Target, a bacterial four helix bundle protein: MKQENVILEKSFAFSVSIVKLHKLLRAERVEREICSQLLKSGTSIGANVEEAIGGSSRKDFIHKLEIAYREARETKYWLRLIHTTEDSMRPMLQETLERCDQLIKILTAILNTSKSSSVST

Starting nanobody (VHH): QVQLQESGGGLVQAGGSLRLSCAASEHLPVIYAYGWFRQAPGKEREFVAAIKYVGGKTYYADSVKGRFTISRDNAKRTQYLQMSSLKPEDTAVYYCAARDDPSIPIRSEDNAYWGQGTQVTVSS

Co-folded model of the target and the binder:
Amino acid sequence: MKQENVILEKSFAFSVSIVKLHKLLRAERVEREICSQLLKSGTSIGANVEEAIGGSSRKDFIHKLEIAYREARETKYWLRLIHTTEDSMRPMLQETLERCDQLIKILTAILNTSKSSSVST
Amino acid sequence: QVQLQESGGGLVQAGGSLRLSCAASEHLPVIYAYGWFRQAPGKEREFVAAIKYVGGKTYYADSVKGRFTISRDNAKRTQYLQMSSLKPEDTAVYYCAARDDPSIPIRSEDNAYWGQGTQVTVSS
């Protein structure tokens, strides 16, 4: 399976998990603004992956994936913050953190490959 | 495509014990609660027990309270129903469930992921 298909599938599944995690965090009365930031950044990863794959140029593809990468790093920050401050949610936050780290690794690999190829032209 | 799989059912004499297990076929996205339901022949499916993921609070139907214990092993991602002091009226197909929506009542069947069921038969 191509890495582009993998990142598309995994980033969408991650977005679904973020939406559901947001519901649970709000039910557990985690601070509203923190939950909102997590939701925005966490779902933006997949949105930018979709735009990258749907784009018409290699430059646009790389640009959109770089945005997805930065959103994944921000998402990791919010997850770590909640993981540290909300003991009762810790195991679920740990699992989501691991999935976020997987996305970061995949995005890094795709970007490295894409940028190496662009140098040759 | 999450599927839950029960195990541990079978035939047991009245007064005996069984432990049911339930595992997901893959990682469930985010879970609010796990539960067990049962359906005896000719009856509607009924709530047996539930455990919330956060905090681990447990809930039981009155008919099983004090005899059944629900638990979860987070490392194995497996939930258990320990059944003791079994009675013939506990005979049923037992279904495990998982729920990802906190707005739905803990005892409700709505919006749950379901197993295929395991038969428990309690002989007199």

The site has two parts. One helical stretch of the target presents Ser17, Lys20, Leu21, Lys23, Leu24, Ala27 and Glu28, while another presents Pro91, Met92, Glu95 and Arg99, following loop residues Ser88 and Met89. Numbering runs sequentially along each chain, with no antibody scheme.

All structures here are modelled, so read every effect on binding as a prediction. Each mutant is built on, and compared with, the best nanobody so far, called the template. The first template is the starting sequence, which has no reliable placement on the target.

The CDR2 mutation p.Val54Tyr ranks worse. It swaps a small branched side chain for a large aromatic one, but neither version settles into a clear pose, so contacts cannot explain the difference. Val54 stays.

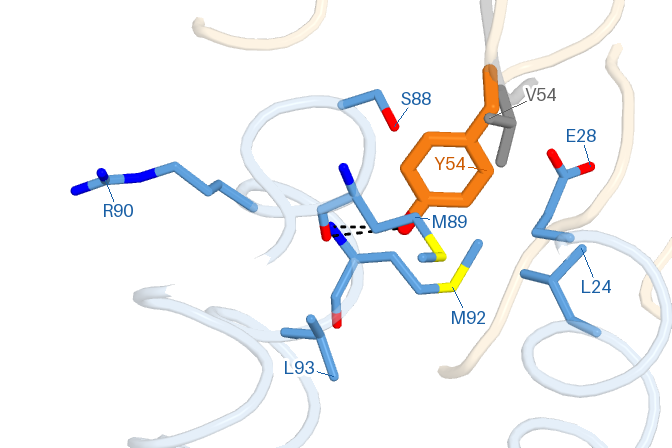
The p.Val54Tyr site, with the old side chain gray, the new one orange, and target residues including Glu28, Met89 and Met92 blue. These views use one predicted model apiece and draw its polar contacts as dashes; some don't hold up in repeat predictions, and the text doesn't count them.

Pairing p.Glu26His in CDR1 with p.Ala112Gly in CDR3 is strongly favored by the calculation. A defined pose appears, with binder His26 grazing target Glu95 and binder Gly112 making no consistent contact. Removing a negative charge near that target glutamate may relieve repulsion, although this mutant alone cannot apportion the credit. Both mutations enter the template.

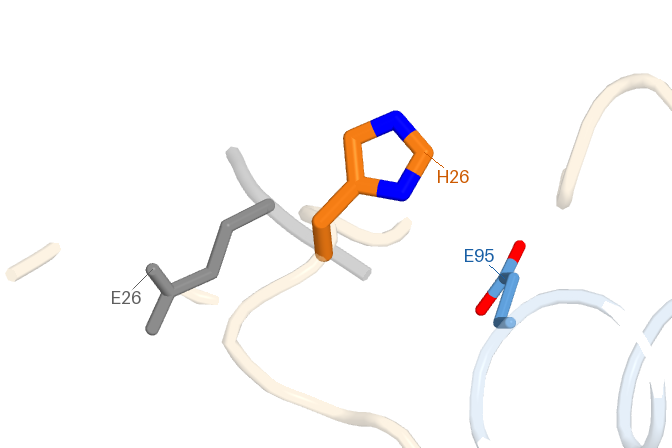
The p.Glu26His site and target Glu95, with the earlier binder superposed on the mutant's pose.

With p.Asp100Val in CDR3, the nanobody is predicted to bind far worse. Binder Asp100 lies against target Lys20 and forms a salt bridge with it. Valine has no charge to offer the lysine, which may be why the pose becomes uncertain.

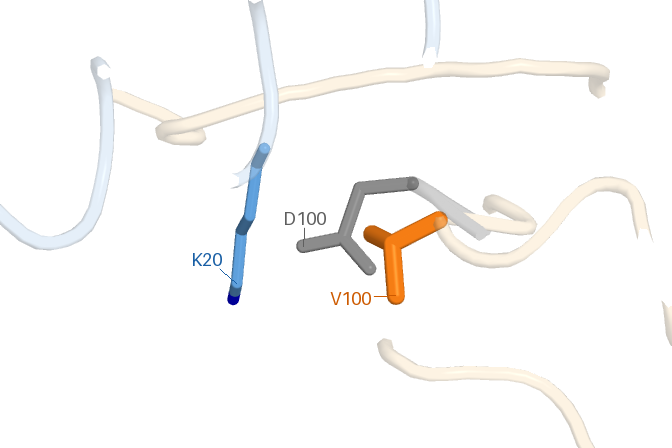
The p.Asp100Val site and target Lys20, with the mutant superposed on the template's pose.

After p.Pro29Thr in CDR1, the modelled interaction gets stronger. The proline rests against target Ser17, whereas the threonine meets target Arg99, on the other part of the site. Releasing proline's backbone constraint plausibly lets the loop settle differently. Thr29 joins the template, in which binder His26 now hydrogen bonds to target Glu95.

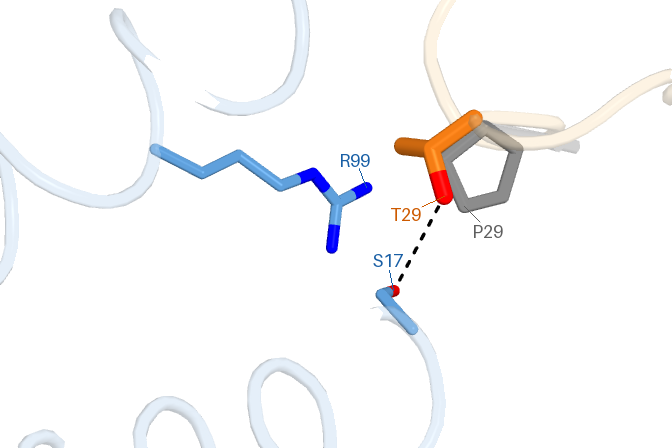
The p.Pro29Thr mutation with target Ser17 and Arg99.

Also in CDR1, p.Ile31Leu is expected to reduce affinity sharply. Binder Ile31 only brushes target Leu24 and Met92, yet the leucine version has no dependable pose. Such light contacts hardly explain the loss. Perhaps isoleucine's branching near the backbone helps shape the loop.

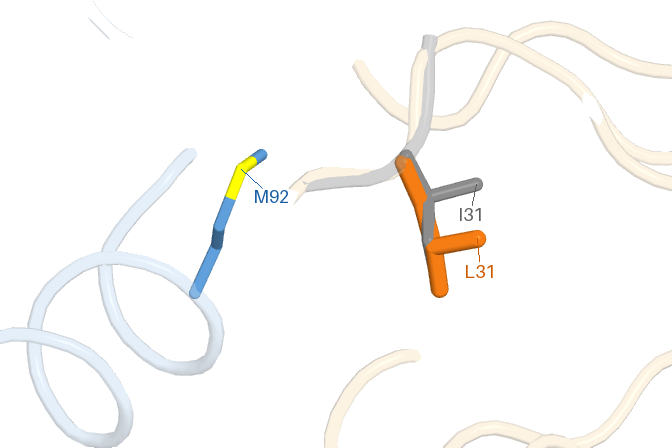
The p.Ile31Leu mutation with target Met92.

The CDR2 mutation p.Tyr53Arg ranks far worse. Binder Tyr53 sits against target Met92 and hydrogen bonds to its backbone. Arginine keeps the packing but trades that bond for a salt bridge with target Glu95. Elsewhere, binder His26 loses its hydrogen bond to target Glu95, binder Thr29 leaves target Arg99, and binder Tyr113 loses a hydrogen bond to target Lys20. The new charge pair apparently cannot pay for this wider disruption.

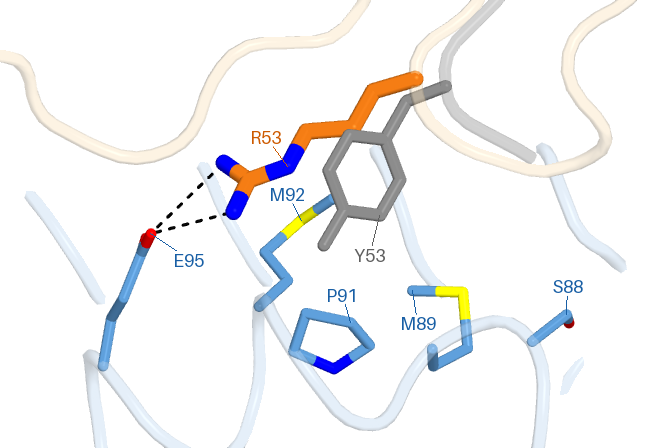
The p.Tyr53Arg mutation with target residues including Met89, Met92 and Glu95.

Combining p.Tyr32Asp in CDR1 with p.Pro102Leu in CDR3 is heavily disfavored by the calculation. In the template, binder Tyr32 covers target Leu24, and binder Pro102 nestles against target Lys23 and Ala27. The mutant cannot be placed reliably. A carboxylate beside leucine could be costly, as could losing proline's rigidity, but the two effects are not separable here.

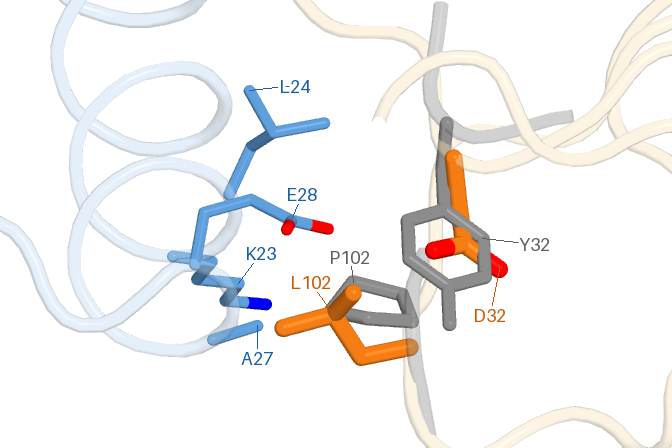
The p.Tyr32Asp and p.Pro102Leu mutations, superposed on the template's pose, with target Lys23, Leu24, Ala27 and Glu28.

On its own, p.Pro102Tyr makes the modelled interaction much weaker. Proline's fit against target Lys23 and Ala27 gives way to an uncertain pose, so this position is sensitive even with binder Tyr32 intact. A compact, rigid ring probably suits this patch better than a bulky side chain.

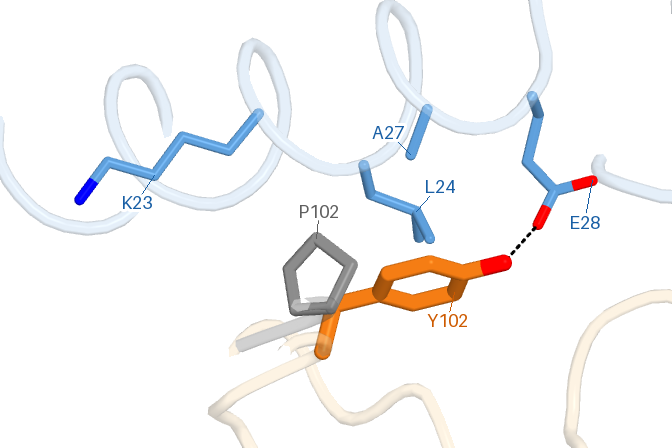
The p.Pro102Tyr mutation with target Lys23, Leu24, Ala27 and Glu28.

The p.Asp100Asn mutant is predicted to bind far worse. Asparagine is about the size of aspartate and still lies against target Lys20, but the salt bridge is gone. Together with the valine result, this suggests that the negative charge itself matters.

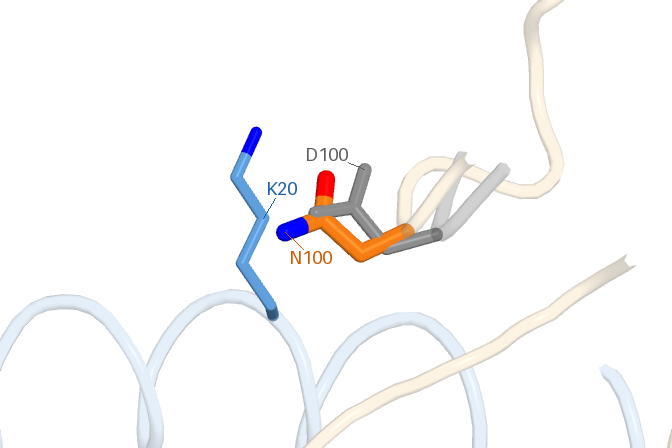
The p.Asp100Asn mutation with target Lys20.

Making p.His26Glu and p.Thr29Pro together restores the starting CDR1 and ranks far worse. No clear pose remains to support the hydrogen bond to target Glu95 or the contact with target Arg99. This mutant is the starting sequence plus Gly112, so that glycine alone is not enough to establish a pose. It also differs from the earlier His26/Gly112 template only at position 26, which supports histidine over glutamate there.

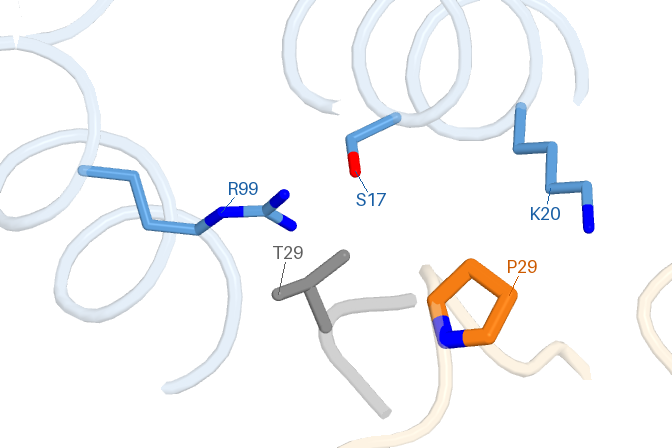
The p.Thr29Pro mutation with target Ser17, Lys20 and Arg99.

For p.His26Lys with p.Asp100Lys, a large drop in affinity is expected. The template's histidine bonds to target Glu95 and its aspartate pairs with target Lys20, while the mutant has no trustworthy placement. Lysine might suit the glutamate, but at binder position 100 it would face another positive charge. That likely repulsion means the change at position 26 cannot be judged separately.

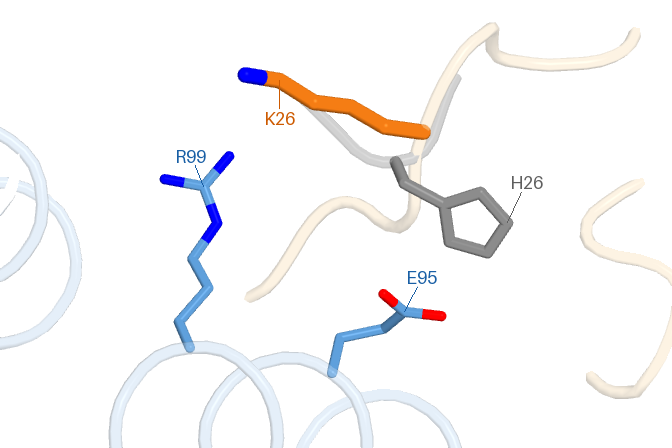
The p.His26Lys mutation, superposed on the template's pose, with target Glu95 and Arg99.

The pair p.Thr29Ile and p.Tyr53Gln is strongly disfavored by the calculation. Isoleucine keeps the contact with target Arg99 and adds target Glu95, but glutamine only skims target Pro91 and Met92, without tyrosine's backbone hydrogen bond. Binder His26 also loses its bond to target Glu95. New contacts from binder Val54 to target Ser88 and from binder Pro102 to target Leu24 do not compensate. Losing the tyrosine is a plausible cause, though it is not isolated here.

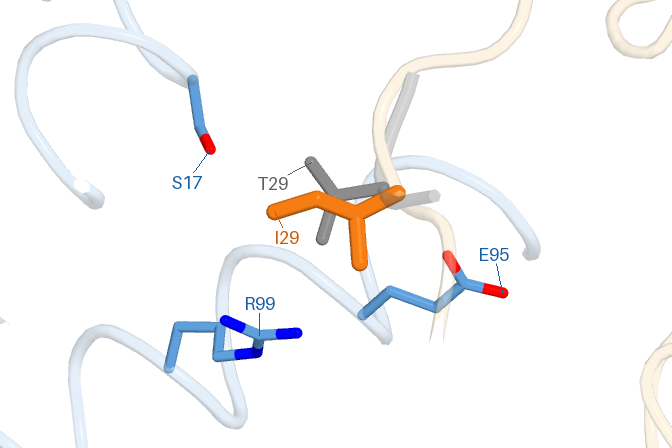
The p.Thr29Ile mutation with target Ser17, Glu95 and Arg99.

When p.Tyr53Ile comes with p.Val54Arg, the modelled interaction gets far weaker. These replace the tyrosine on target Met92 and the valine against target Glu28 and Met89, and the pose becomes undefined. Arginine could in principle pair with that glutamate, but it is bulky, and isoleucine offers neither tyrosine's ring nor its hydroxyl. Either change could be responsible.

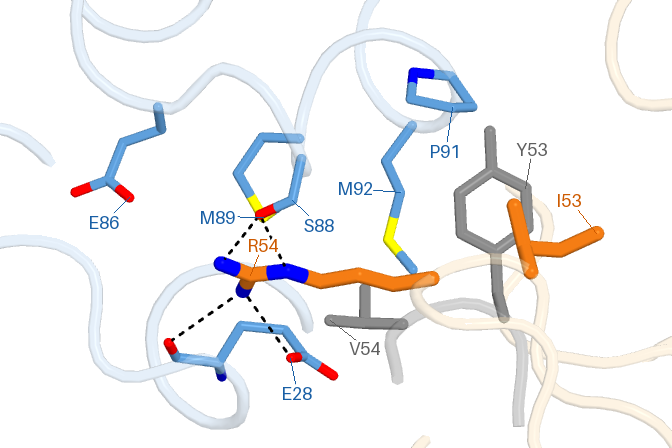
The p.Tyr53Ile and p.Val54Arg mutations with target residues including Glu28, Met89 and Met92.

A mutant carrying p.Thr29Val and p.Tyr53Ile ranks far worse. The replaced residues touch target Arg99 and Met92, respectively, and no convincing pose survives. Valine keeps threonine's shape without its hydroxyl, and its own effect is unknown. Suspicion falls on binder position 53, since every mutant lacking the tyrosine has fared badly.

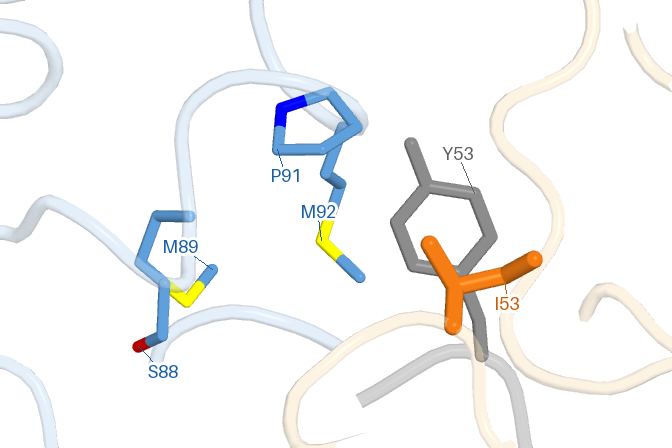
The p.Tyr53Ile mutation with target Ser88, Met89, Pro91 and Met92.

With p.Val54Ala, the nanobody is predicted to bind far better. Alanine touches target Glu28 and Met89, just as valine does. Meanwhile, binder Thr29 gains contact with target Ser17, and binder His26 loses its hydrogen bond to target Glu95. These shifts do not obviously explain so large a gain. A smaller side chain may let the nanobody seat more comfortably, which would also fit the tyrosine and arginine mutants at this position. Ala54 is kept.

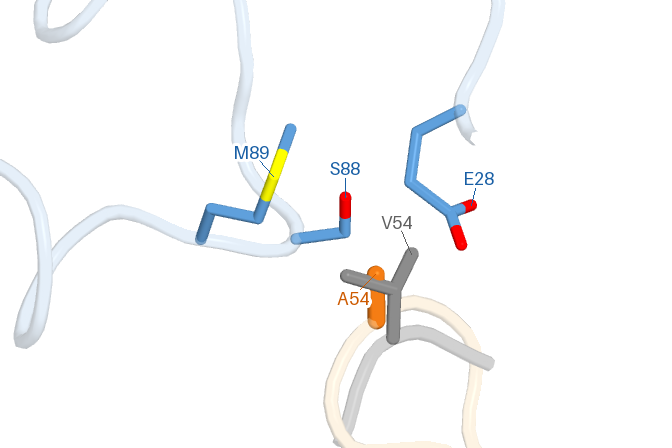
The p.Val54Ala mutation with target Glu28, Ser88 and Met89.

The best design overall carries p.Glu26His, p.Pro29Thr, p.Val54Ala and p.Ala112Gly. It ranks far better than the start, and its interface is predicted with confidence.

Final nanobody: QVQLQESGGGLVQAGGSLRLSCAASHHLTVIYAYGWFRQAPGKEREFVAAIKYAGGKTYYADSVKGRFTISRDNAKRTQYLQMSSLKPEDTAVYYCAARDDPSIPIRSEDNGYWGQGTQVTVSS

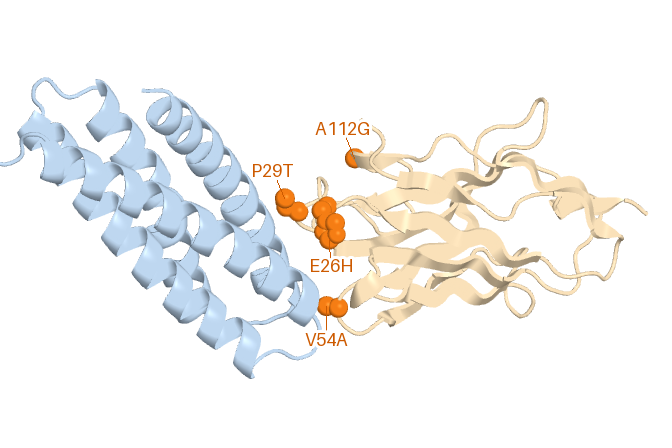
The whole final complex, with the target pale blue, the binder pale orange, and side chains that differ from the start as orange spheres.

For this target, the predictions favor a binder that covers the hydrophobic patch and pairs with the charges around it. Binder Val30 contacts target Lys20, Leu21, Leu24 and Met92, and binder Tyr32 adds cover on target Leu24. Salt bridges link binder Lys52 to target Glu28, binder framework residue Arg77 to target Glu95, and binder Asp100 to target Lys20. Of these binder residues, only Asp100 is tested alone, so the case for its negative charge is the firmest.

The calculations also prefer tyrosine at binder position 53, packing against target Met89 and Met92 and bonding to the latter's backbone, with a small alanine beside it at 54. They favor proline at 102 against target Lys23 and Ala27, threonine at 29 against target Ser17 and Arg99, and isoleucine at 31. Histidine is preferred to glutamate at 26, although its hydrogen bond appears dispensable. On the same predicted evidence, avoid an acid at binder position 26, a neutral or positive residue at 100, bulk at 54 or 102, and replacing Tyr53. Even a swap as mild as isoleucine to leucine at 31 carries a large computed cost.